The target is a Knr4/Smi1-like domain-containing protein from Gammaproteobacteria.

Target sequence: MNNLNEILDKFKGKEGFECSGQLSDESIHIMESELGISFPKQYKIFLKKYGYIEWFGHTIYGYAEDDDYHTVVCTMELREDDVPDNFERISNEGCVLESYGGGGYYFLYSDESERSGQVALFLDELFGKEAQSWSTFESFLEYMLSL

Starting minibinder sequence: MSAYLREQPPRVRDKALRFVRQMSDKALNDPGSPQFAYQKFLAMRRLRRNFGGEMSEGQLERLFDAAAEYVAAERRQ

Predicted structure:
Amino acid sequence: MNNLNEILDKFKGKEGFECSGQLSDESIHIMESELGISFPKQYKIFLKKYGYIEWFGHTIYGYAEDDDYHTVVCTMELREDDVPDNFERISNEGCVLESYGGGGYYFLYSDESERSGQVALFLDELFGKEAQSWSTFESFLEYMLSL
Amino acid sequence: MSAYLREQPPRVRDKALRFVRQMSDKALNDPGSPQFAYQKFLAMRRLRRNFGGEMSEGQLERLFDAAAEYVAAERRQ
Repeated sequence: MNNLNEILDKFKGKEGFECSGQLSDESIHIMESELGISFPKQYKIFLKKYGYIEWFGHTIYGYAEDDDYHTVVCTMELREDDVPDNFERISNEGCVLESYGGGGYYFLYSDESERSGQVALFLDELFGKEAQSWSTFESFLEYMLSL
Repeated sequence: MSAYLREQPPRVRDKALRFVRQMSDKALNDPGSPQFAYQKFLAMRRLRRNFGGEMSEGQLERLFDAAAEYVAAERRQ
């Protein structure tokens, strides 16, 4: 994952960059157990390096002291919500990477999924349906850098 | 900005605005819509998590309403 580490390093140059710090394999395993999924390899590398990140009004969820940016907390909340009848529910096969500022969320598919490692944007304006996807967590990170 | 929103501590006001800015324009401009109901539910849960120990449910509702009014007006300009 040499390209992934180069992309991750670019976030350090972003204005306002903060992170929670490195996570142990044991902490990551606990998160996986709480969600009932296996994280893709690229996302585990991100978690081990940074935990979670934010920069200048943007965030990528992970392990955070603030529950509003903690992927386990945010994912479990969306899984447990009563969703209006005409909205698609969040899949149990992954986790939330961030809220979308126009209503919706970015979602990472777990290793067990047929879409393993992909990221998708689900929009409230489409009643929870998918609007866009990225083939890997790395491609999603490149997209987030371009914002 | 309403007087109620201005009198809140910056940490409270800034978080409320942040959570409401995650709501879509469609929802903020149509409070009768299912999108508004759902997105308000999400915002209110975040407000309760952050401030439920120091603000009553009624106060949180006022905070949400004030932030929603401000963001909706801000987006119309």

All structures and binding outcomes here are computed, not measured.

## Step 1

What does Lys26→His do to binding?

Result: It leaves predicted binding about unchanged. Lys26, in binder helix 3, only grazes target Glu125, and histidine makes no lasting contact, so little seems at stake. The template, meaning the best design so far, remains the starting sequence.

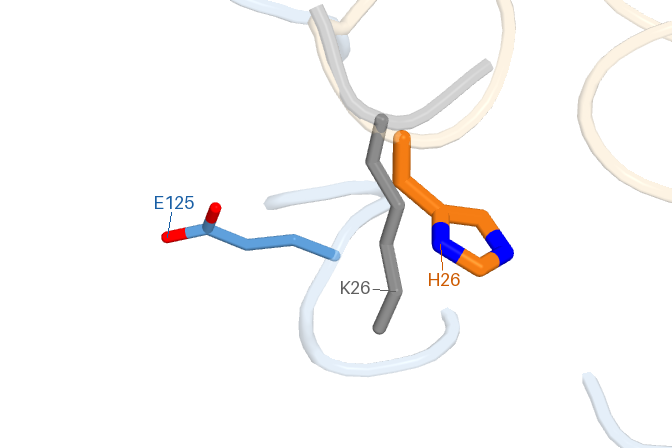
Lys26→His near target Glu125, with the old side chain gray, the new one orange and target residues blue. Each close-up shows one of several predicted models, with close polar atoms joined by dashes; the text goes by what most predictions agree on, which may be fewer bonds.

## Step 2

If we make Arg49→Trp, do we lose affinity?

Result: Yes, predicted affinity falls. From helix 4, Arg49 rests against target Asp67 and forms salt bridges with Asp68 and Glu77. The variant cannot be placed reliably, plausibly because tryptophan lacks the charge those acids attract.

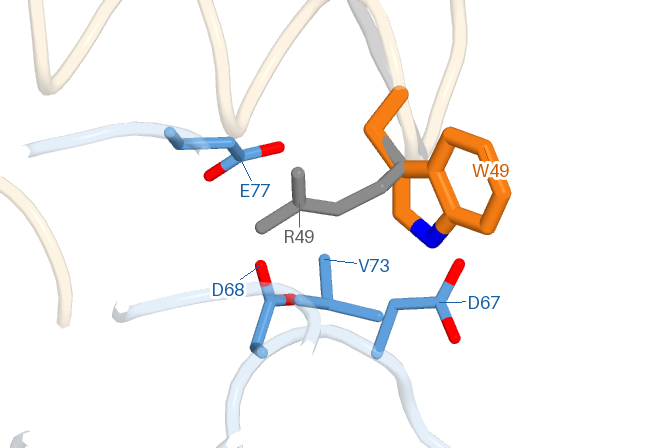
Arg49→Trp laid onto the template's pose, with target Asp67, Asp68, Val73 and Glu77.

## Step 3

After Arg49→Tyr, does the binder hold the target more or less avidly?

Result: Less avidly, the prediction suggests, with no dependable binding mode. A tyrosine hydroxyl can donate a hydrogen bond, but apparently cannot replace arginine's salt bridges.

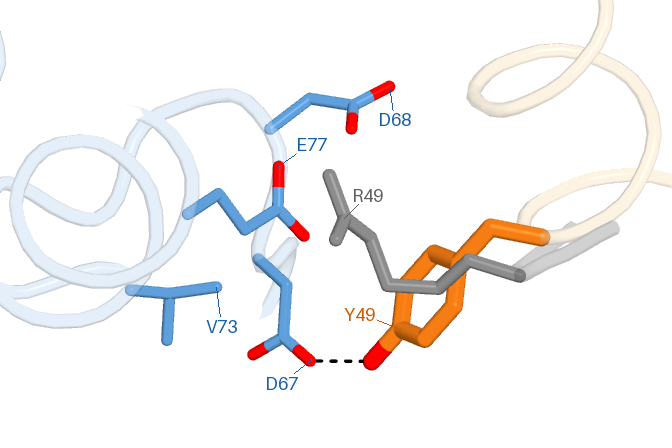
Arg49→Tyr with target Asp67, Asp68, Val73 and Glu77.

## Step 4

Does Arg49→Met make a better binder?

Result: No, a worse one is predicted, again without a clear placement. Methionine is flexible and slimmer than the aromatics, so lost charge explains all three replacements better than bulk does. Arg49 stays.

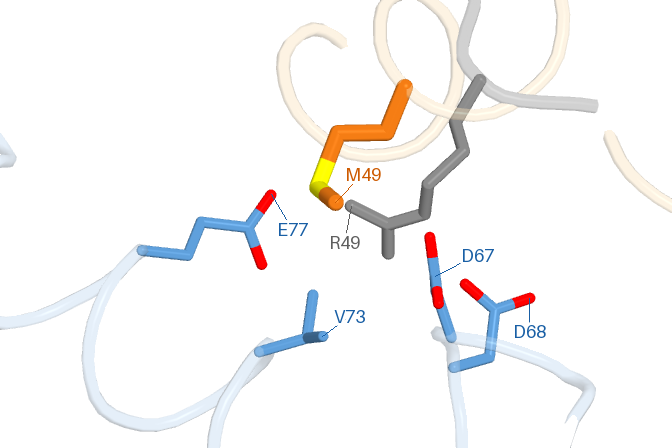
Arg49→Met with target Asp67, Asp68, Val73 and Glu77.

## Step 5

Relative to the template, is the Ser24→Asn variant a tighter or looser binder?

Result: Looser, as modelled. Ser24, in a binder loop, nestles against target Gly102. Asparagine may be too large so near the backbone, though the variant's position is uncertain.

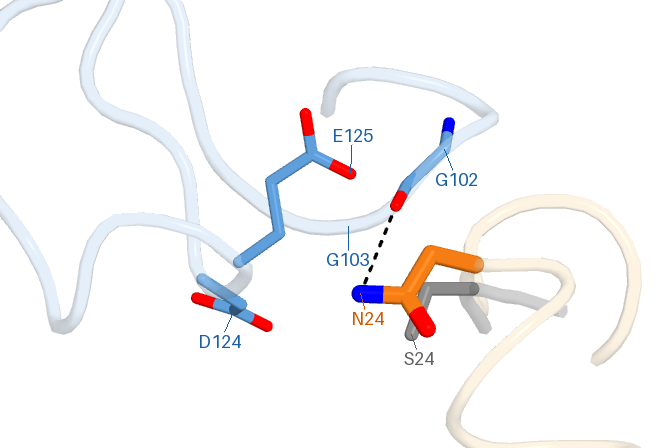
Ser24→Asn with target Gly102, Gly103, Asp124 and Glu125.

## Step 6

How does Leu42→Phe affect binding?

Result: It impairs predicted binding. Leu42, in helix 4, only brushes target Leu78 and Asp81, yet with phenylalanine no convincing complex emerges. The rigid ring may not fit.

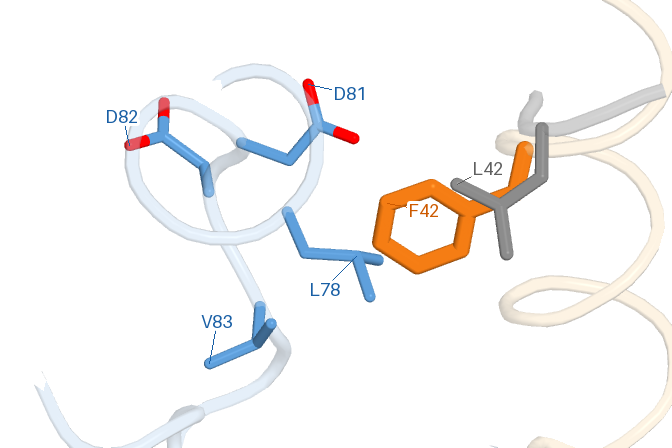
Leu42→Phe with target Leu78, Asp81, Asp82 and Val83.

## Step 7

If we make Tyr38→Arg, do we lose affinity?

Result: No, computed affinity is roughly kept. Tyr38, in helix 4, lies against target Pro84 and Phe87, whereas arginine meets Val83 and pairs with Asp81 and Asp124. Binder Arg18 loses its hydrogen bonds, and the salt bridge to target Glu77 passes from binder Arg45 to Arg46. Gains and losses seem to cancel, and the template keeps tyrosine.

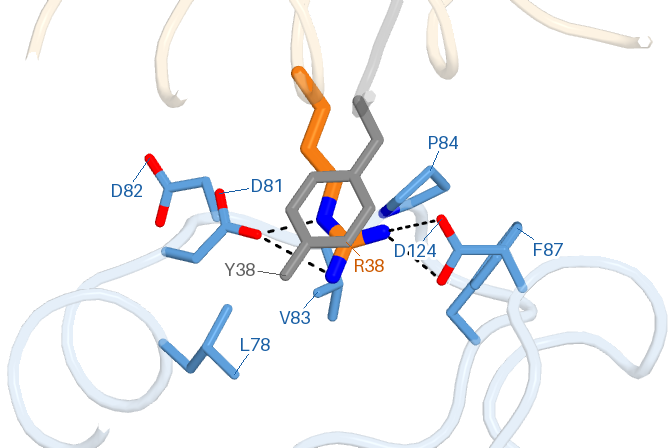
Tyr38→Arg with target Asp81, Val83, Pro84, Phe87 and Asp124.

## Step 8

After Ser24→Arg, is binding more or less avid?

Result: Less avid, by prediction, and the binder has no well-defined position. Like asparagine, arginine may outgrow the space beside target Gly102, despite the acids nearby.

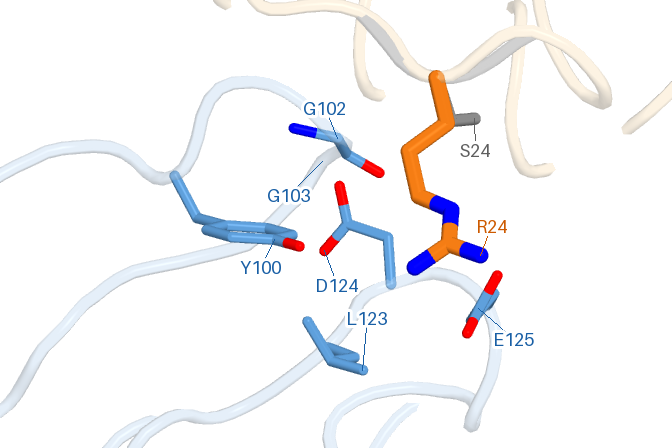
Ser24→Arg laid onto the template's pose, with target Tyr100, Gly102, Gly103, Asp124 and Glu125.

## Step 9

Does Arg18→Ala make a better binder?

Result: No, it is predicted to be much the same. Arg18, in helix 2, hydrogen-bonds to target Thr59 and Tyr69, and alanine holds neither. Binder Gln22 gains a hydrogen bond to target Ser99 and binder Tyr38 reaches target Val83, perhaps compensating. The template keeps Arg18.

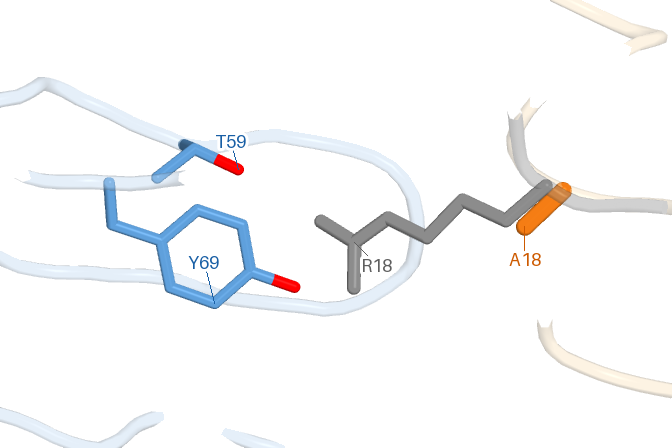
Arg18→Ala with target Thr59 and Tyr69.

## Step 10

Is the Lys15→Leu variant a tighter or looser binder than the template?

Result: Looser, as computed. Lys15, in helix 2, forms salt bridges with Asp66 and Asp68 in a target loop. Leucine cannot, which probably explains why no reliable complex is found.

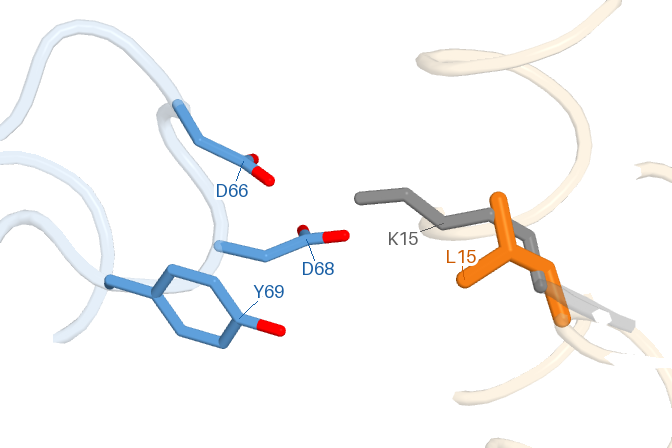
Lys15→Leu with target Asp66, Asp68 and Tyr69.

## Step 11

What does Gln35→Arg do to binding?

Result: It impairs modelled binding and leaves the placement in doubt. Gln35, in helix 4, leans on target Phe87 and Phe127, a nonpolar patch that may suit a long, charged side chain poorly.

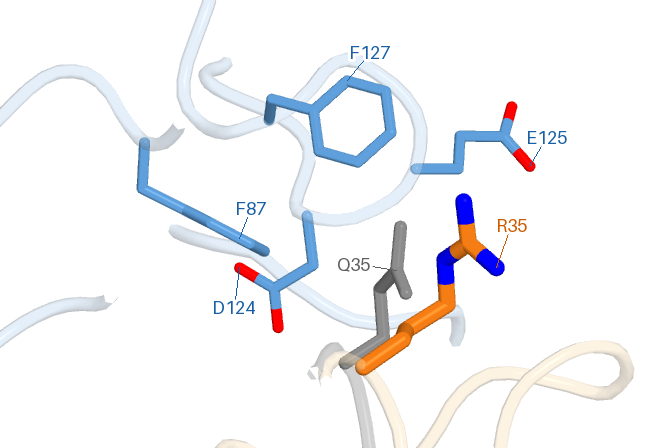
Gln35→Arg with target Phe87, Asp124, Glu125 and Phe127.

## Step 12

If we make Arg45→Tyr, do we lose affinity?

Result: Yes, affinity is expected to fall. Arg45, in helix 4, forms salt bridges with target Glu77 and Asp81. The variant's contacts are uncertain, but the missing charge is a likely cause.

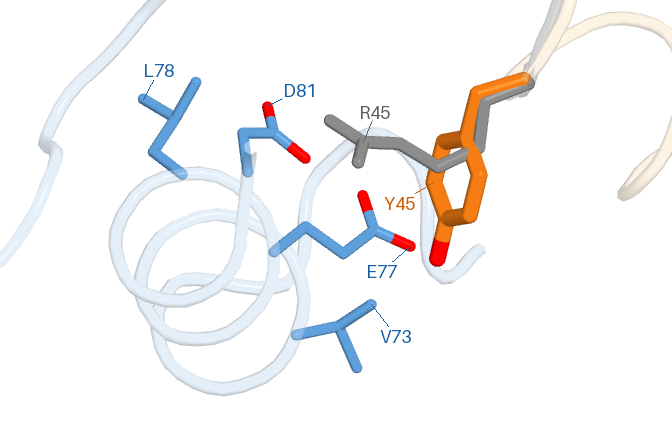
Arg45→Tyr laid onto the template's pose, with target Val73, Glu77, Leu78 and Asp81.

## Step 13

After Gln35→Leu, does the binder hold the target more or less avidly?

Result: Far more avidly, the prediction suggests. Leucine keeps the contact with target Phe87 and touches Asp124 instead of Phe127. That shift alone hardly explains so large a gain, but leucine probably costs less to bury than a polar amide or arginine. Leu35 enters the template.

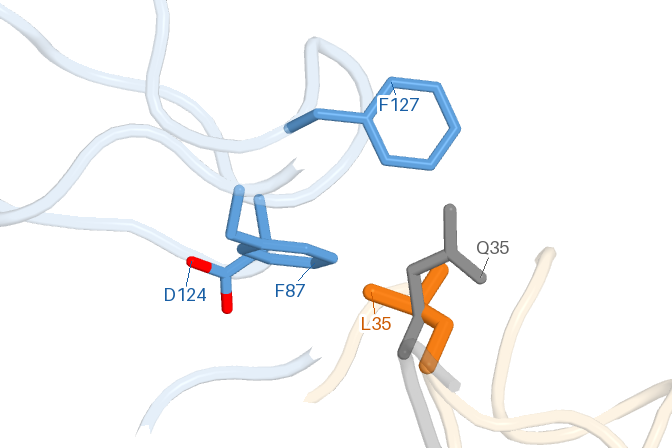
Gln35→Leu with target Phe87, Asp124 and Phe127.

## Step 14

Does Gln39→Arg make a better binder?

Result: No, a worse one, as modelled. Gln39, in helix 4, hydrogen-bonds to target Asp124. Arginine makes a salt bridge there and touches target Gly103, but binder Tyr38 leaves target Phe87 and binder Arg46 loses its hydrogen bond to target Tyr61. These losses may outweigh the new bridge.

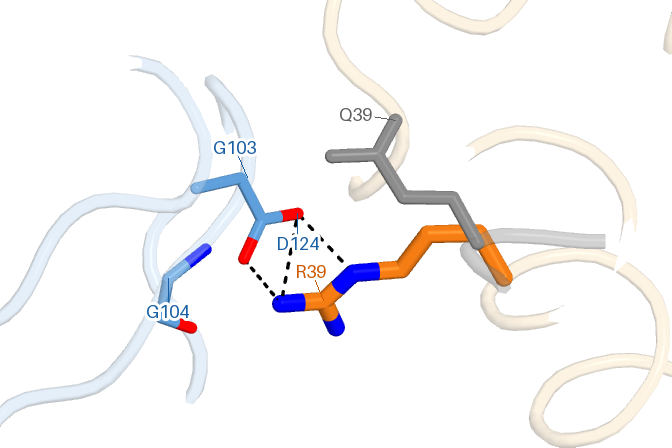
Gln39→Arg with target Gly103, Gly104 and Asp124.

## Step 15

Relative to the template, now carrying Leu35, does the Tyr38→Arg variant bind more tightly or loosely?

Result: More loosely, by prediction. Arginine keeps target Val83 and Phe87, gives up Pro84 and pairs with Asp81. Binder Arg45 loses both salt bridges, suggesting competition between the arginines, and binder Arg18 loses its hydrogen bond to target Tyr69. A replacement tolerated in one template can hurt another.

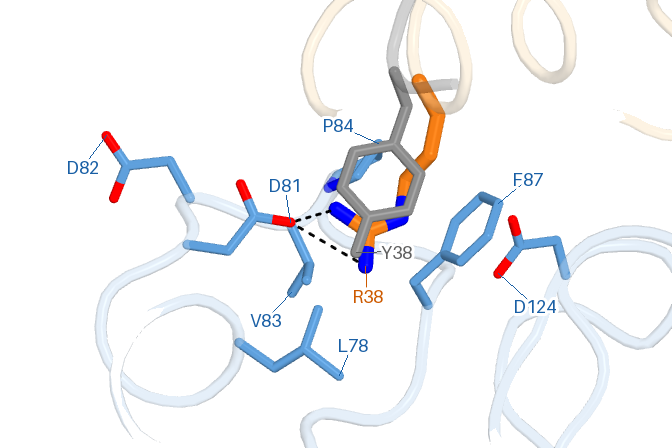
Tyr38→Arg with target Asp81, Val83, Pro84, Phe87 and Asp124.

## Step 16

How does Phe19→His affect binding?

Result: It enhances predicted binding. In helix 2, either ring rests on target Asp68, but histidine adds a hydrogen bond, probably suiting the carboxylate better. Binder Arg49 also gains contact with target Val73, although binder Arg18 and Arg46 lose hydrogen bonds. His19 is carried forward.

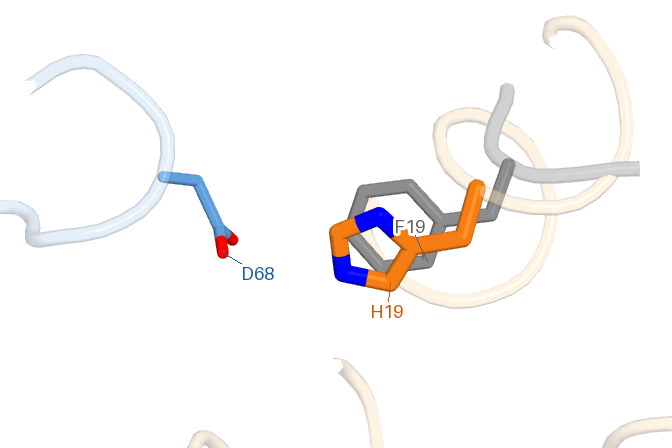
Phe19→His with target Asp68.

## Step 17

If we make Met23→Phe, do we lose affinity?

Result: Yes, computed affinity falls sharply. At this binder loop position, both residues merely skim target Gly101, Gly102 and Gly103, so direct contacts do not explain it. The binder may shift as a whole: its Ser24, Tyr38 and Arg49 lose touch with target Glu125, Val83 and Val73, respectively, even as its Arg18 regains hydrogen bonds.

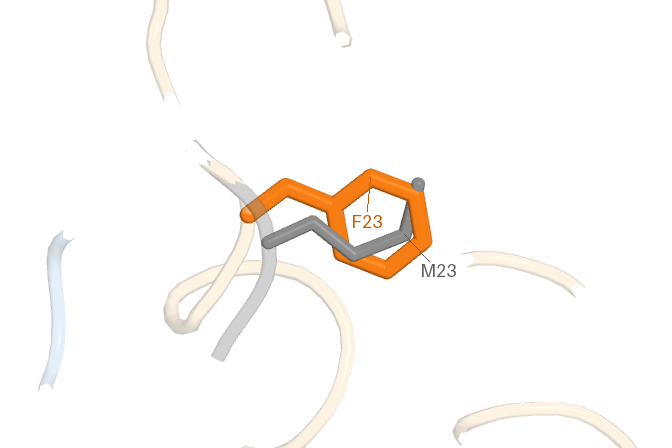
Met23→Phe, with no target residue close enough to draw.

## Step 18

After Lys15→His, is binding more or less avid?

Result: Far less avid, as modelled. Histidine, shorter and mostly neutral, loses the salt bridges to target Asp66 and Asp68 and only grazes the latter. As with leucine, the missing charge seems responsible.

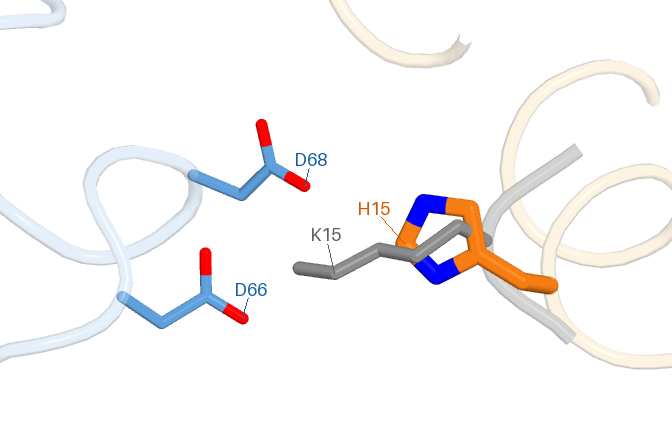
Lys15→His with target Asp66 and Asp68.

## Step 19

Does Phe41→Arg make a better binder?

Result: Yes, it is predicted to. Phe41, in helix 4, sits against target Asp81. Arginine forms a salt bridge there and hydrogen-bonds to the backbone of target Asp82, apparently a better match for this acidic loop. Binder Leu42 also settles onto target Leu78 and Asp81, and binder Arg46 onto target Glu77. Arg41 joins the template.

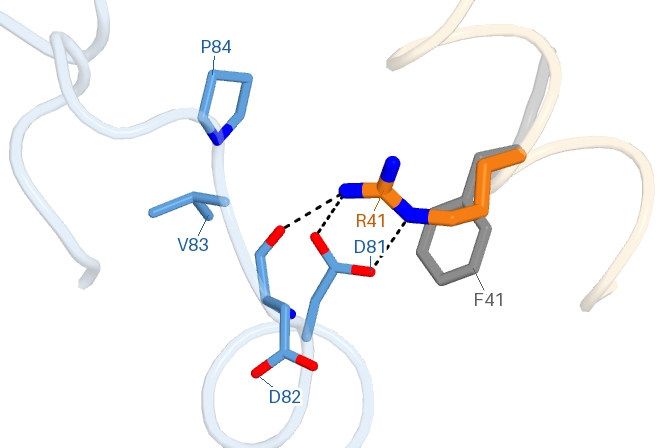
Phe41→Arg with target Asp81, Asp82, Val83 and Pro84.

## What this target wants

The best design of the series carries Phe19→His + Gln35→Leu + Phe41→Arg. It is predicted to bind far better than the start, with a confidently modelled interface.

Final sequence: MSAYLREQPPRVRDKALRHVRQMSDKALNDPGSPLFAYQKRLAMRRLRRNFGGEMSEGQLERLFDAAAEYVAAERRQ

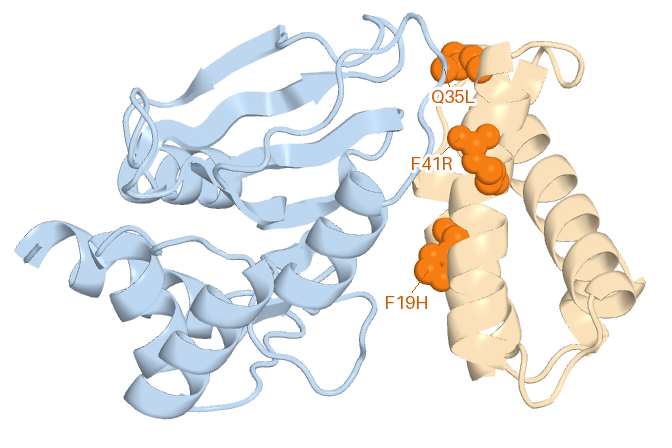
The whole final complex, with the target pale blue, the binder pale orange and side chains that differ from the start as orange spheres.

The predictions favor long, positive side chains facing the target's acids. On helix 2, binder Lys15 pairs with target Asp66 and Asp68. On helix 4, binder Arg41 and Arg45 pair with target Asp81, and binder Arg49 with target Asp68 and Glu77. At binder position 19, a ring that can hydrogen-bond to target Asp68 is preferred to phenylalanine.

Near target Phe87 and Asp124, they favor uncharged binder residues: nonpolar Leu35, which brings the largest gain, aromatic Tyr38 and hydrogen-bonding Gln39. Arginine helps at none of these positions, even where it forms a salt bridge.

They also argue against removing the charge at binder positions 15, 45 and 49, or adding bulk at Met23, Ser24 and Leu42. Binder Arg18 and Lys26 appear to matter less, each tolerating the one replacement tried.